# Mutating a minibinder against tritrans,polycis-undecaprenyl-diphosphate synthase

The binder covered a helix near the target's N-terminus, lined with aromatic side chains and arginines, and an adjoining arginine-rich stretch from much later in the chain. The target was tritrans,polycis-undecaprenyl-diphosphate synthase (geranylgeranyl-diphosphate specific), and the binder was a 64-residue minibinder.

Target sequence: MAVESVRNGNGGIKSDAIRRALNFVGWARGRAYTAYEKQLKEEIAARKLPEHVAIIMDGNRRYARKLGLSTDEGYDYGAGITERVIEWCFEYGVKQLTLYAFSIENFSRTEEELEKLFELMRTEFDKICVDERFHKNEVHMRVIGNISLLPESVRAAIRRAEAATERYTKFTLFVAVAYSGRMEIVDSMRLIAHLVQRGLLAPEEIDEETIARHLYISQIAEETDAASSGAKTPVDLIIRTGGELRISNFVPWQALGNECTAYFCAPFWPEFRRLDLLRAIRTYQEREDERRPRSPSRVSDLKRLLRRDA

Starting binder: MKDLPFVDEFEDIEEAKAEIREALEITIADLESGIERFPIPGEEGKYLNKEETEDFIKFLKRQL

Folding the sequences together gives this model.
């Protein structure tokens, strides 16, 4: 911080030499960190990317308590990070993101907290209508969940945001609100049962693909004129912040059936950083390398291992 | 140091490599001591966590 002044001739000369050496080390490690971050981005870009990333944004309330802030302030900080993560996903070439914004279980919170969350939702969805980043990047946004449980003002904001982004195809954002993964499966089963009742589907024709086609994202993808959106139901990577090592009631069919990579990290959602996202993507890529059939060069590696003498 | 392009900015690349190698070795030792966390450049008051520090150490060691 402050440059140490020369106090004695001899002491000042040695102190100056030591200070210059420490400055060089500080400079070198800073440049090395920049190179590390750039290399990580390049490594990620050169390998297969997760096409569909899902995030459980946990820890807003705990972040607020940790810092002596109100819960409203915690949610505001969390919303700011959400906006950054959408940009980072787009920057890195992740084309589809599902955010777990509000679960069915969240309705058990106090009326005061719920009112603030609904106000935040209104605000954030209306911001999408005029947000230059959403329009420049052609972000298609849709809400999934049982939105009939939400106040009309929130539902109206959702409809406005969906209409404002309806034609975009470069990046797809699903926001899970009033969402229950178990109820999504129930809803799928009800659609299928109706088809069987009408004679449009035989019970023997029901398979895993039948269920997948009747989940929320699949139904939305069938409705849109933007066929190029390419919305996908399988989840490749789930990220959960806040230190919990569980997925909860979020995208159970889409994750389990796809054997998605799960990335759990300690930061609360407002503390989530670009590097956390990059590391999550790298984790997916490492798992994909282990899962995929090996190339002919892998056969060569195995021959070397089998020829090992000691 | 193949992943450190800033080394090429020096007139005496071999002398620069020696000085930078020493700086990296000092940095690795500091990070492994656990006494101070690495401040994230450009982000006031933010530091690498444990997992990020370990990964950065791996990167630094590959340059030696």
């Amino acid at each position: 911080m402050a440059v140490e002044s020369v106090r004695n001739g001899n002491g000042g000369i040695k102190s100056d030499a030591i200070r210059r050496a420490l400055n060089f080390v500080g400079w070198a490690r800073g440049r090395a960190y920049t190179a590390y971050e750039k290399q990580l981005k390049e490594e990620i870009a050169a390998r297969k990317l997760p096409e569909h990333v899902a995030i459980i944004m946990d820890g807003n309330r705990r972040y607020a308590r940790k810092l002596g802030l109100s819960t409203d302030e915690g949610y505001d900080y969390g919303a700011g990070i959400t906006e950054r993560v959408i940009e980072w996903c787009f920057e890195y070439g992740v084309k589809q993101l599902t955010l777990y914004a509000f679960s069915i279980e969240n309705f058990s919170r106090t009326e005061e907290e719920l009112e603030k969350l609904f106000e935040l939702m209104r605000t954030e969805f209306d911001k999408i209508c005029v947000d230059e980043r959403f329009h420049k990047n052609e972000v298609h946004m849709r809400v999934i969940g049982n939105i009939s449980l939400l106040p009309e003002s929130v539902r109206a904001a959702i409809r406005r945001a969906e209409a404002a982004t309806e034609r975009y195809t470069k990046f797809t954002l699903f926001v899970a609100v009033a969402y229950s993964g178990r109820m999504e499966i129930v809803d799928s089963m009800r659609l299928i049962a109706h088809l069987v009742q009408r004679g449009l589907l035989a019970p023997e024709e029901i398979d895993e693909e039948t269920i997948a086609r009747h989940l929320y994202i699949s139904q939305i993808a069938e409705e849109t004129d933007a066929a190029s959106s390419g919305a996908k139901t399988p989840v490749d990577l789930i990220i959960r912040t806040g230190g919990e090592l569980r997925i909860s009631n979020f995208v159970p069919w889409q994750a389990l059936g796809n054997e998605c990579t799960a990335y759990f990290c300690a930061p609360f959602w407002p503390e989530f950083r670009r590097l956390d996202l990059l590391r999550a993507i790298r984790t997916y890529q490492e798992r994909e390398d282990e899962r995929r059939p090996r190339s002919p060069s892998r056969v060569s590696d195995l021959k070397r291992l089998l020829r090992r003498d000691a | 140091m193949k992943d450190l392009p800033f080394v090429d900015e020096f007139e005496d690349i071999e002398e620069a490599k020696a000085e930078i190698r020493e700086a990296l070795e000092i940095t690795i030792a500091d990070l492994e001591s656990g006494i101070e966390r690495f401040p994230i450049p450009g982000e006031e008051g933010k530091y690498l966590n444990k997992e990020e520090t370990e990964d950065f150490i791996k990167f630094l060691k590959r340059q030696l």

All structures and verdicts on binding came from predictions of the interface, with no experiment behind them. Each trial mutated the current lead and was compared with it.

## 1. I20T+T27A

I20T+T27A was far inferior to the starting design by the score. In the binder's first helix, I20 had rested against target F24, while T27 had lain against target R29 and hydrogen-bonded to it. The variant could not be placed reliably, and either substitution might have been responsible.

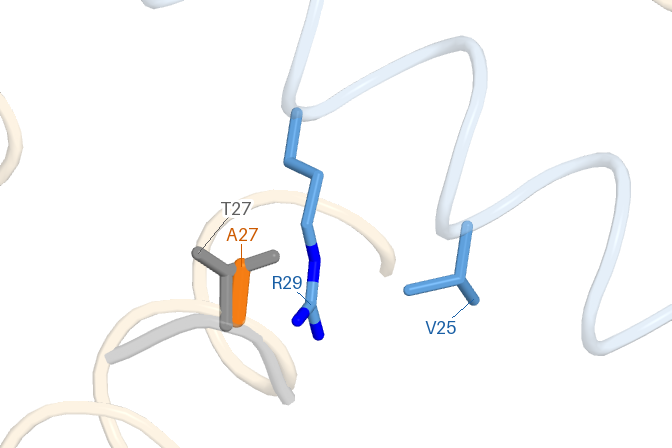
T27A near target V25 and R29, with the variant laid onto the earlier pose, the old side chain in gray, the new in orange and target residues in blue. Only one of the repeated predictions is pictured each time, with dashes for its possible hydrogen bonds; the text counts only contacts that most of the models share.

## 2. I26A

By the score, I26A was inferior. Binder I26 had made a hydrophobic contact with target V25. Alanine was probably too short to keep it, though no dependable pose emerged to confirm this.

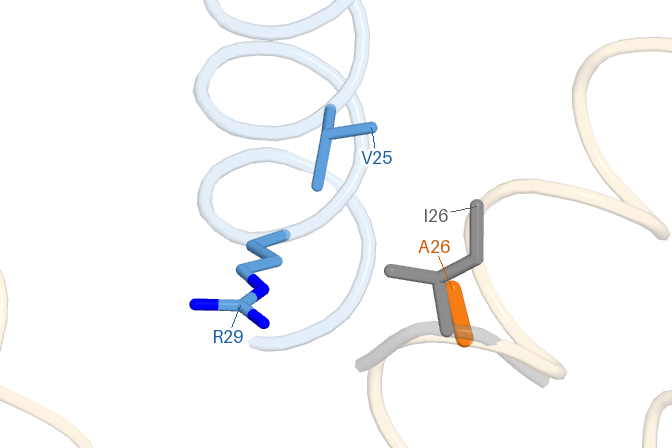
I26A with target V25 and R29.

## 3. E52D

E52D proved superior by the score and became the current lead. In the binder's second helix, E52 had formed a salt bridge with target R273 and touched L275, but sat near the like charge of target D276. Aspartate kept both favorable contacts, added a salt bridge to target R279 and escaped D276. One methylene shorter, it apparently held its charge in a better place.

Elsewhere, binder K46 gained contact with target E271 and a hydrogen bond to the F272 backbone. Binder D3 left target Q39, and binder E43 came near the similarly charged target E37.

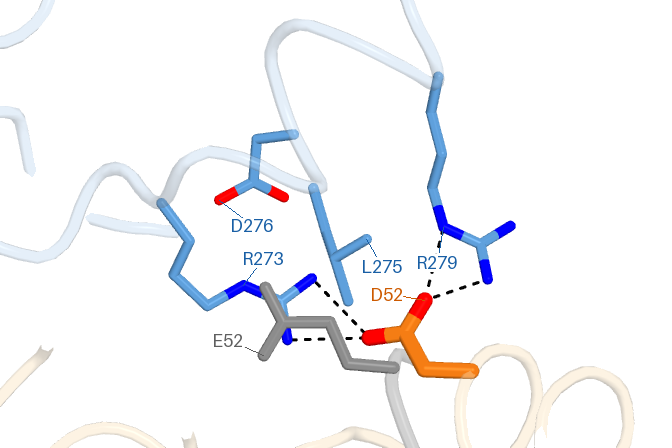
E52D among target R273, L275, D276 and R279.

## 4. E43Y

E43Y scored as inferior to the new lead. Despite its proximity to target E37, binder loop residue E43 had leaned on target R273 and hydrogen-bonded to the R274 backbone. Tyrosine made no lasting contact. Binder K46 also lost its new contacts, and binder D52 approached target D276. These costs seemed to outweigh any relief from repulsion at E37.

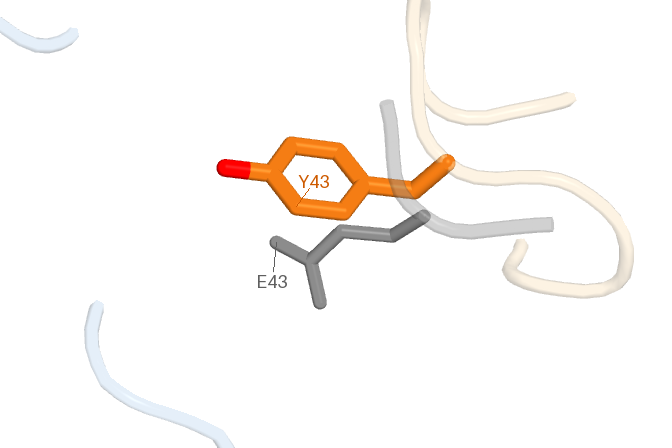
E43Y with the old binder laid onto the new pose and no target residue near enough to draw.

## 5. E19Q+E43Q

The score rated E19Q+E43Q far inferior. Binder Q19 touched target F24 as glutamate had, but Q43 had no stable partner, and binder K46 lost its hydrogen bond to target F272. This suggested that the loop depended on the acid at 43, although the pairing left the blame uncertain.

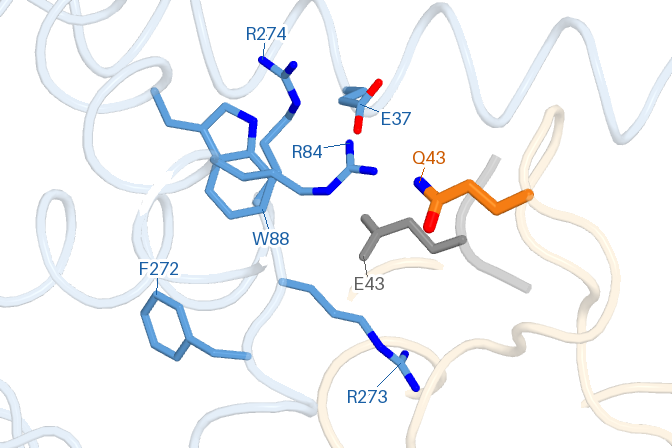
E43Q with target E37, R84, W88, F272, R273 and R274.

## 6. E9R

The charge reversal E9R was inferior by the score. Binder E9, in the N-terminal loop, had formed a salt bridge with target R31. Arginine, presumably repelled there, found no steady replacement. Its neighbors rearranged too: binder F6 left target R31 and gained F24, while binder F10 lost target W27.

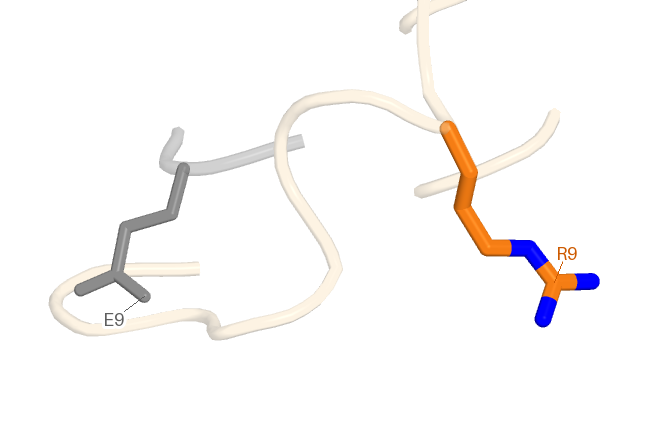
E9R with the old binder laid onto the new pose and no target residue within drawing distance.

## 7. E19L+F56M

E19L+F56M came out far inferior by the score. Binder E19 had touched target F24, and F56, in the second helix, had nestled among target A32, Y33 and Y36. Flexible methionine may have filled that aromatic site poorly, but the pose was uncertain and neither mutation was tested alone.

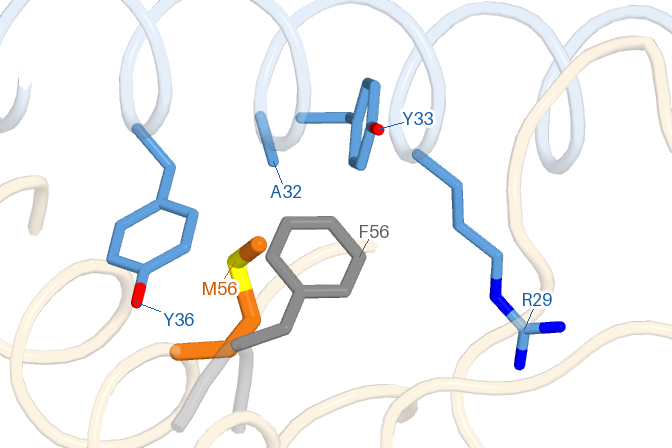
F56M with target R29, A32, Y33 and Y36.

## 8. L48I

L48I was far inferior by the score. Binder loop residue L48 had rested on target Y33, and its isomer yielded no trustworthy placement. Because size and hydrophobicity hardly changed, the likely cause was shape, since isoleucine branches closer to the backbone.

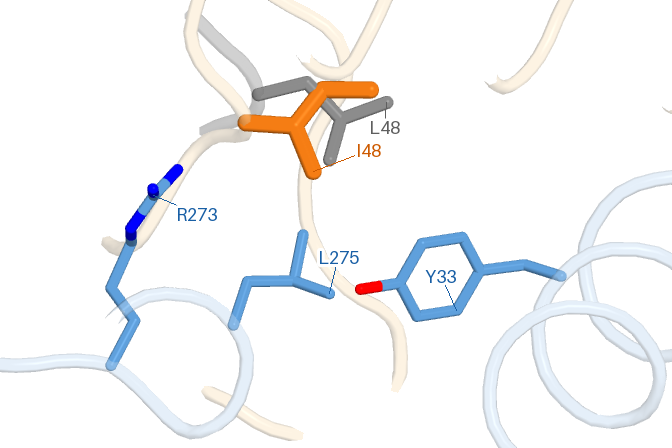
L48I laid onto the earlier pose, near target Y33, R273 and L275.

## 9. L48F+E51S

With L48F+E51S, the design was inferior by the score. Binder F48 still met target Y33, but binder F38 lost its contact with that ring, perhaps displaced by the added bulk. In the second helix, S51 offered target R279 a hydrogen bond in place of a salt bridge. Either change could have carried the cost.

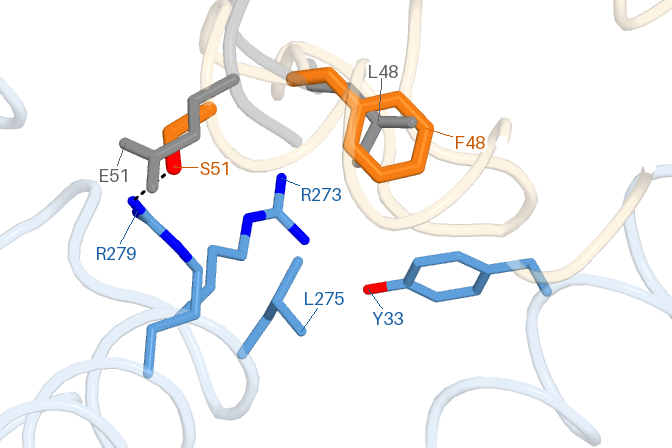
L48F+E51S with target Y33, R273, L275 and R279.

## 10. F6V+F56M

F6V+F56M scored as far inferior. It removed two binder rings: F6, which had lain against target W27 and R31, and F56, against target A32, Y33 and Y36. No reliable complex was predicted. Both trials containing F56M ended this way, which cast suspicion on it without isolating it.

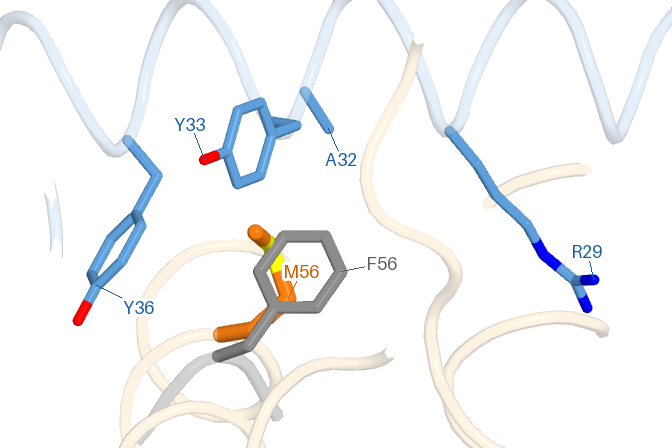
F56M beside target R29, A32, Y33 and Y36.

## 11. I40V

The score placed I40V as inferior. Binder loop residue I40 had spanned target Y33 and R273, linking the two parts of the site, whereas valine only grazed Y33. Hydrogen bonds from binder K46 to target F272 and from the binder Y47 backbone to target R273 also vanished. Isoleucine's extra carbon apparently helped seat the loop.

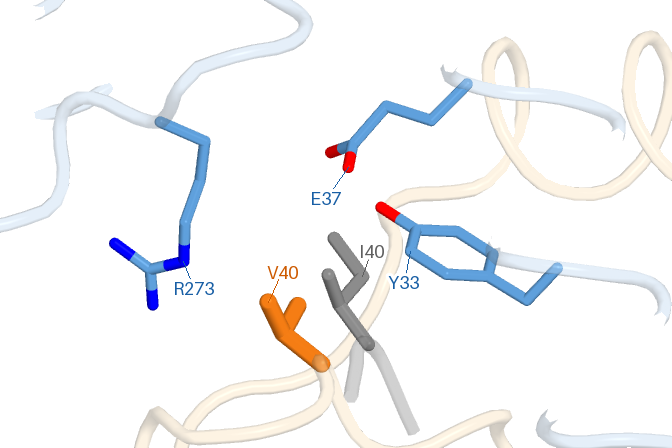
I40V with target Y33, E37 and R273.

## 12. T27I

By the score, T27I was far inferior. Isoleucine kept threonine's branching but added bulk and lacked a hydroxyl for hydrogen bonding to target R29. Either difference might explain why the variant had no credible pose. This single mutation showed that binder position 27 mattered on its own.

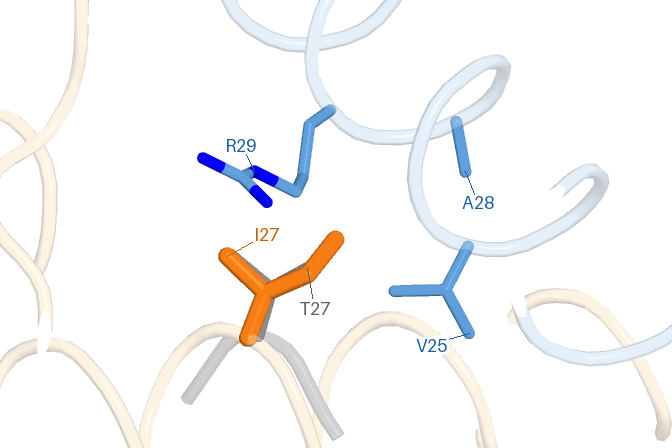
T27I laid onto the earlier pose, near target V25, A28 and R29.

## 13. L48M

L48M turned out inferior by the score. Methionine retained contact with target Y33, yet binder K46 and Y47 lost their hydrogen bonds to target F272 and R273. Together with the isoleucine and phenylalanine variants, this suggested that leucine's particular shape supported the surrounding loop.

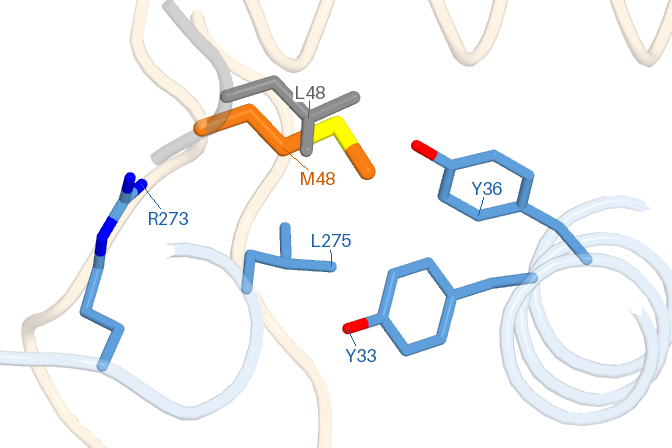
L48M with target Y33, Y36, R273 and L275.

## 14. E19D+T27Q

E19D+T27Q was far inferior by the score. Its placement was too uncertain to show what became of the former contacts with target F24 and R29. Glutamine can hydrogen-bond but may have been too long to replace binder T27, and a cost from E19D could not be excluded.

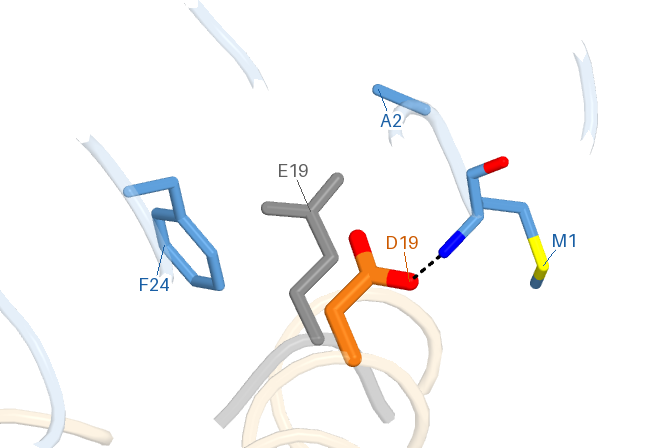
E19D with target M1, A2 and F24.

## 15. E19K+N49D

E19K+N49D was superior by the score, and both mutations joined E52D in the current lead. Binder loop residue N49 had only brushed target R273 and R279, whereas aspartate, similar in size but charged, formed salt bridges with both. Binder K19 kept the existing contact with target F24. The new bridges offered the likelier explanation, although no variant separated the two mutations.

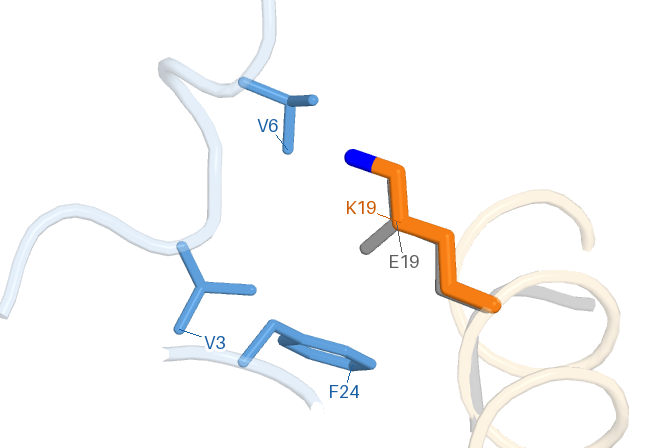
E19K with target V3, V6 and F24.

## 16. F6Y+K46R

Against that lead, F6Y+K46R scored as far inferior. Binder F6 had fitted against target W27, A28, R31 and A32, while tyrosine met only F24 and W27, perhaps because its hydroxyl suited the original site poorly. The bridge from binder E9 to target R31 disappeared as well.

Binder K46 had hydrogen-bonded to the target backbone at P270 and F272. Arginine bonded to the E271 backbone instead and brought its positive charge near target R273. Both mutations were plausible causes.

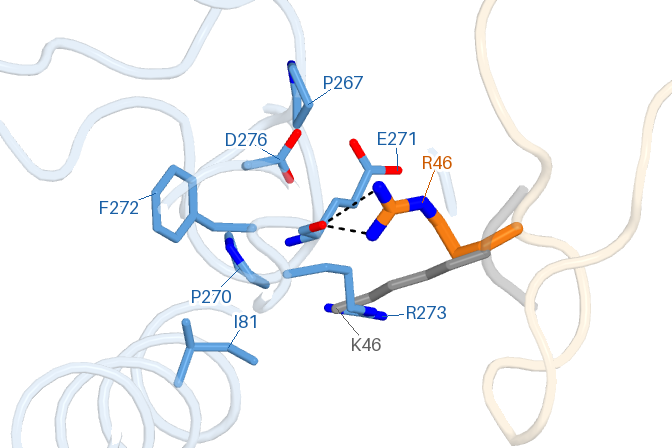
K46R with nearby target residues including P270, E271, F272 and R273.

## 17. F6E+D52L

The score found F6E+D52L far inferior. Binder E6 made no persistent contact, and binder E9, F10 and I26 lost their respective contacts with target R31, W27 and V25. Binder L52 touched target L275 and R279 but could not form aspartate's two salt bridges. A charge at a ring's site and a hydrocarbon between arginines probably both hurt.

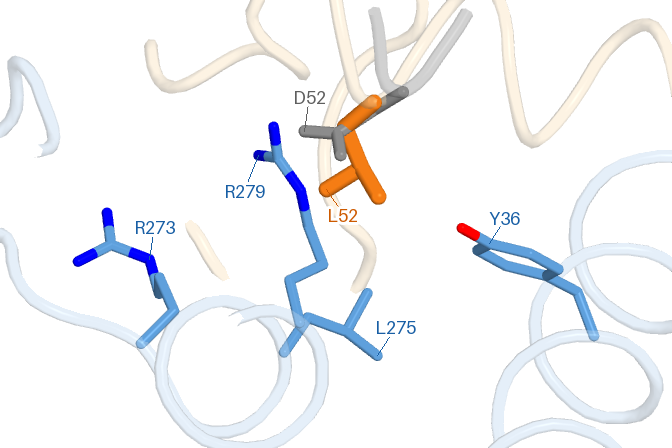
D52L with target Y36, R273, L275 and R279.

## The final design

The best design was the lead from trial 15, carrying E19K+N49D+E52D. It was far superior to the start by the score, and its interface was predicted with confidence.

Final binder: MKDLPFVDEFEDIEEAKAKIREALEITIADLESGIERFPIPGEEGKYLDKEDTEDFIKFLKRQL

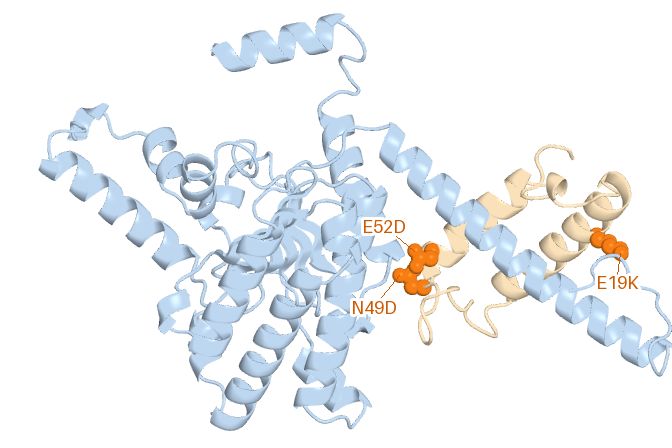
The final complex, with the target in pale blue, the binder in pale orange and the side chains of E19K+N49D+E52D as orange spheres.

## What this target wanted from a binder

The predictions favored a cluster of acids facing target R273 and R279: binder D49, E51 and D52. At 52, aspartate outperformed glutamate, reaching both arginines while avoiding target D276. Binder E9 and D30 supplied further acids for target R31 and R29.

Along the target helix, the favored design placed rings at binder F6 and F10 around target W27, and at binder F56 and F59 around target Y36. It kept hydrophobic I26 against target V25 and small, hydroxyl-bearing T27 against target R29. Binder position 19 touched target F24 as glutamate, glutamine or lysine, so its preference remained unresolved.

In the binder's central loop, the predictions favored I40 and L48 against target Y33, with E43 and K46 hydrogen-bonding to the target backbone. They argued against trimming I26 or I40, reshaping L48, replacing T27 or E43, and reversing the charge of E9. Replacing F6, K46 or F56 also looked risky, though that evidence came only from paired mutations.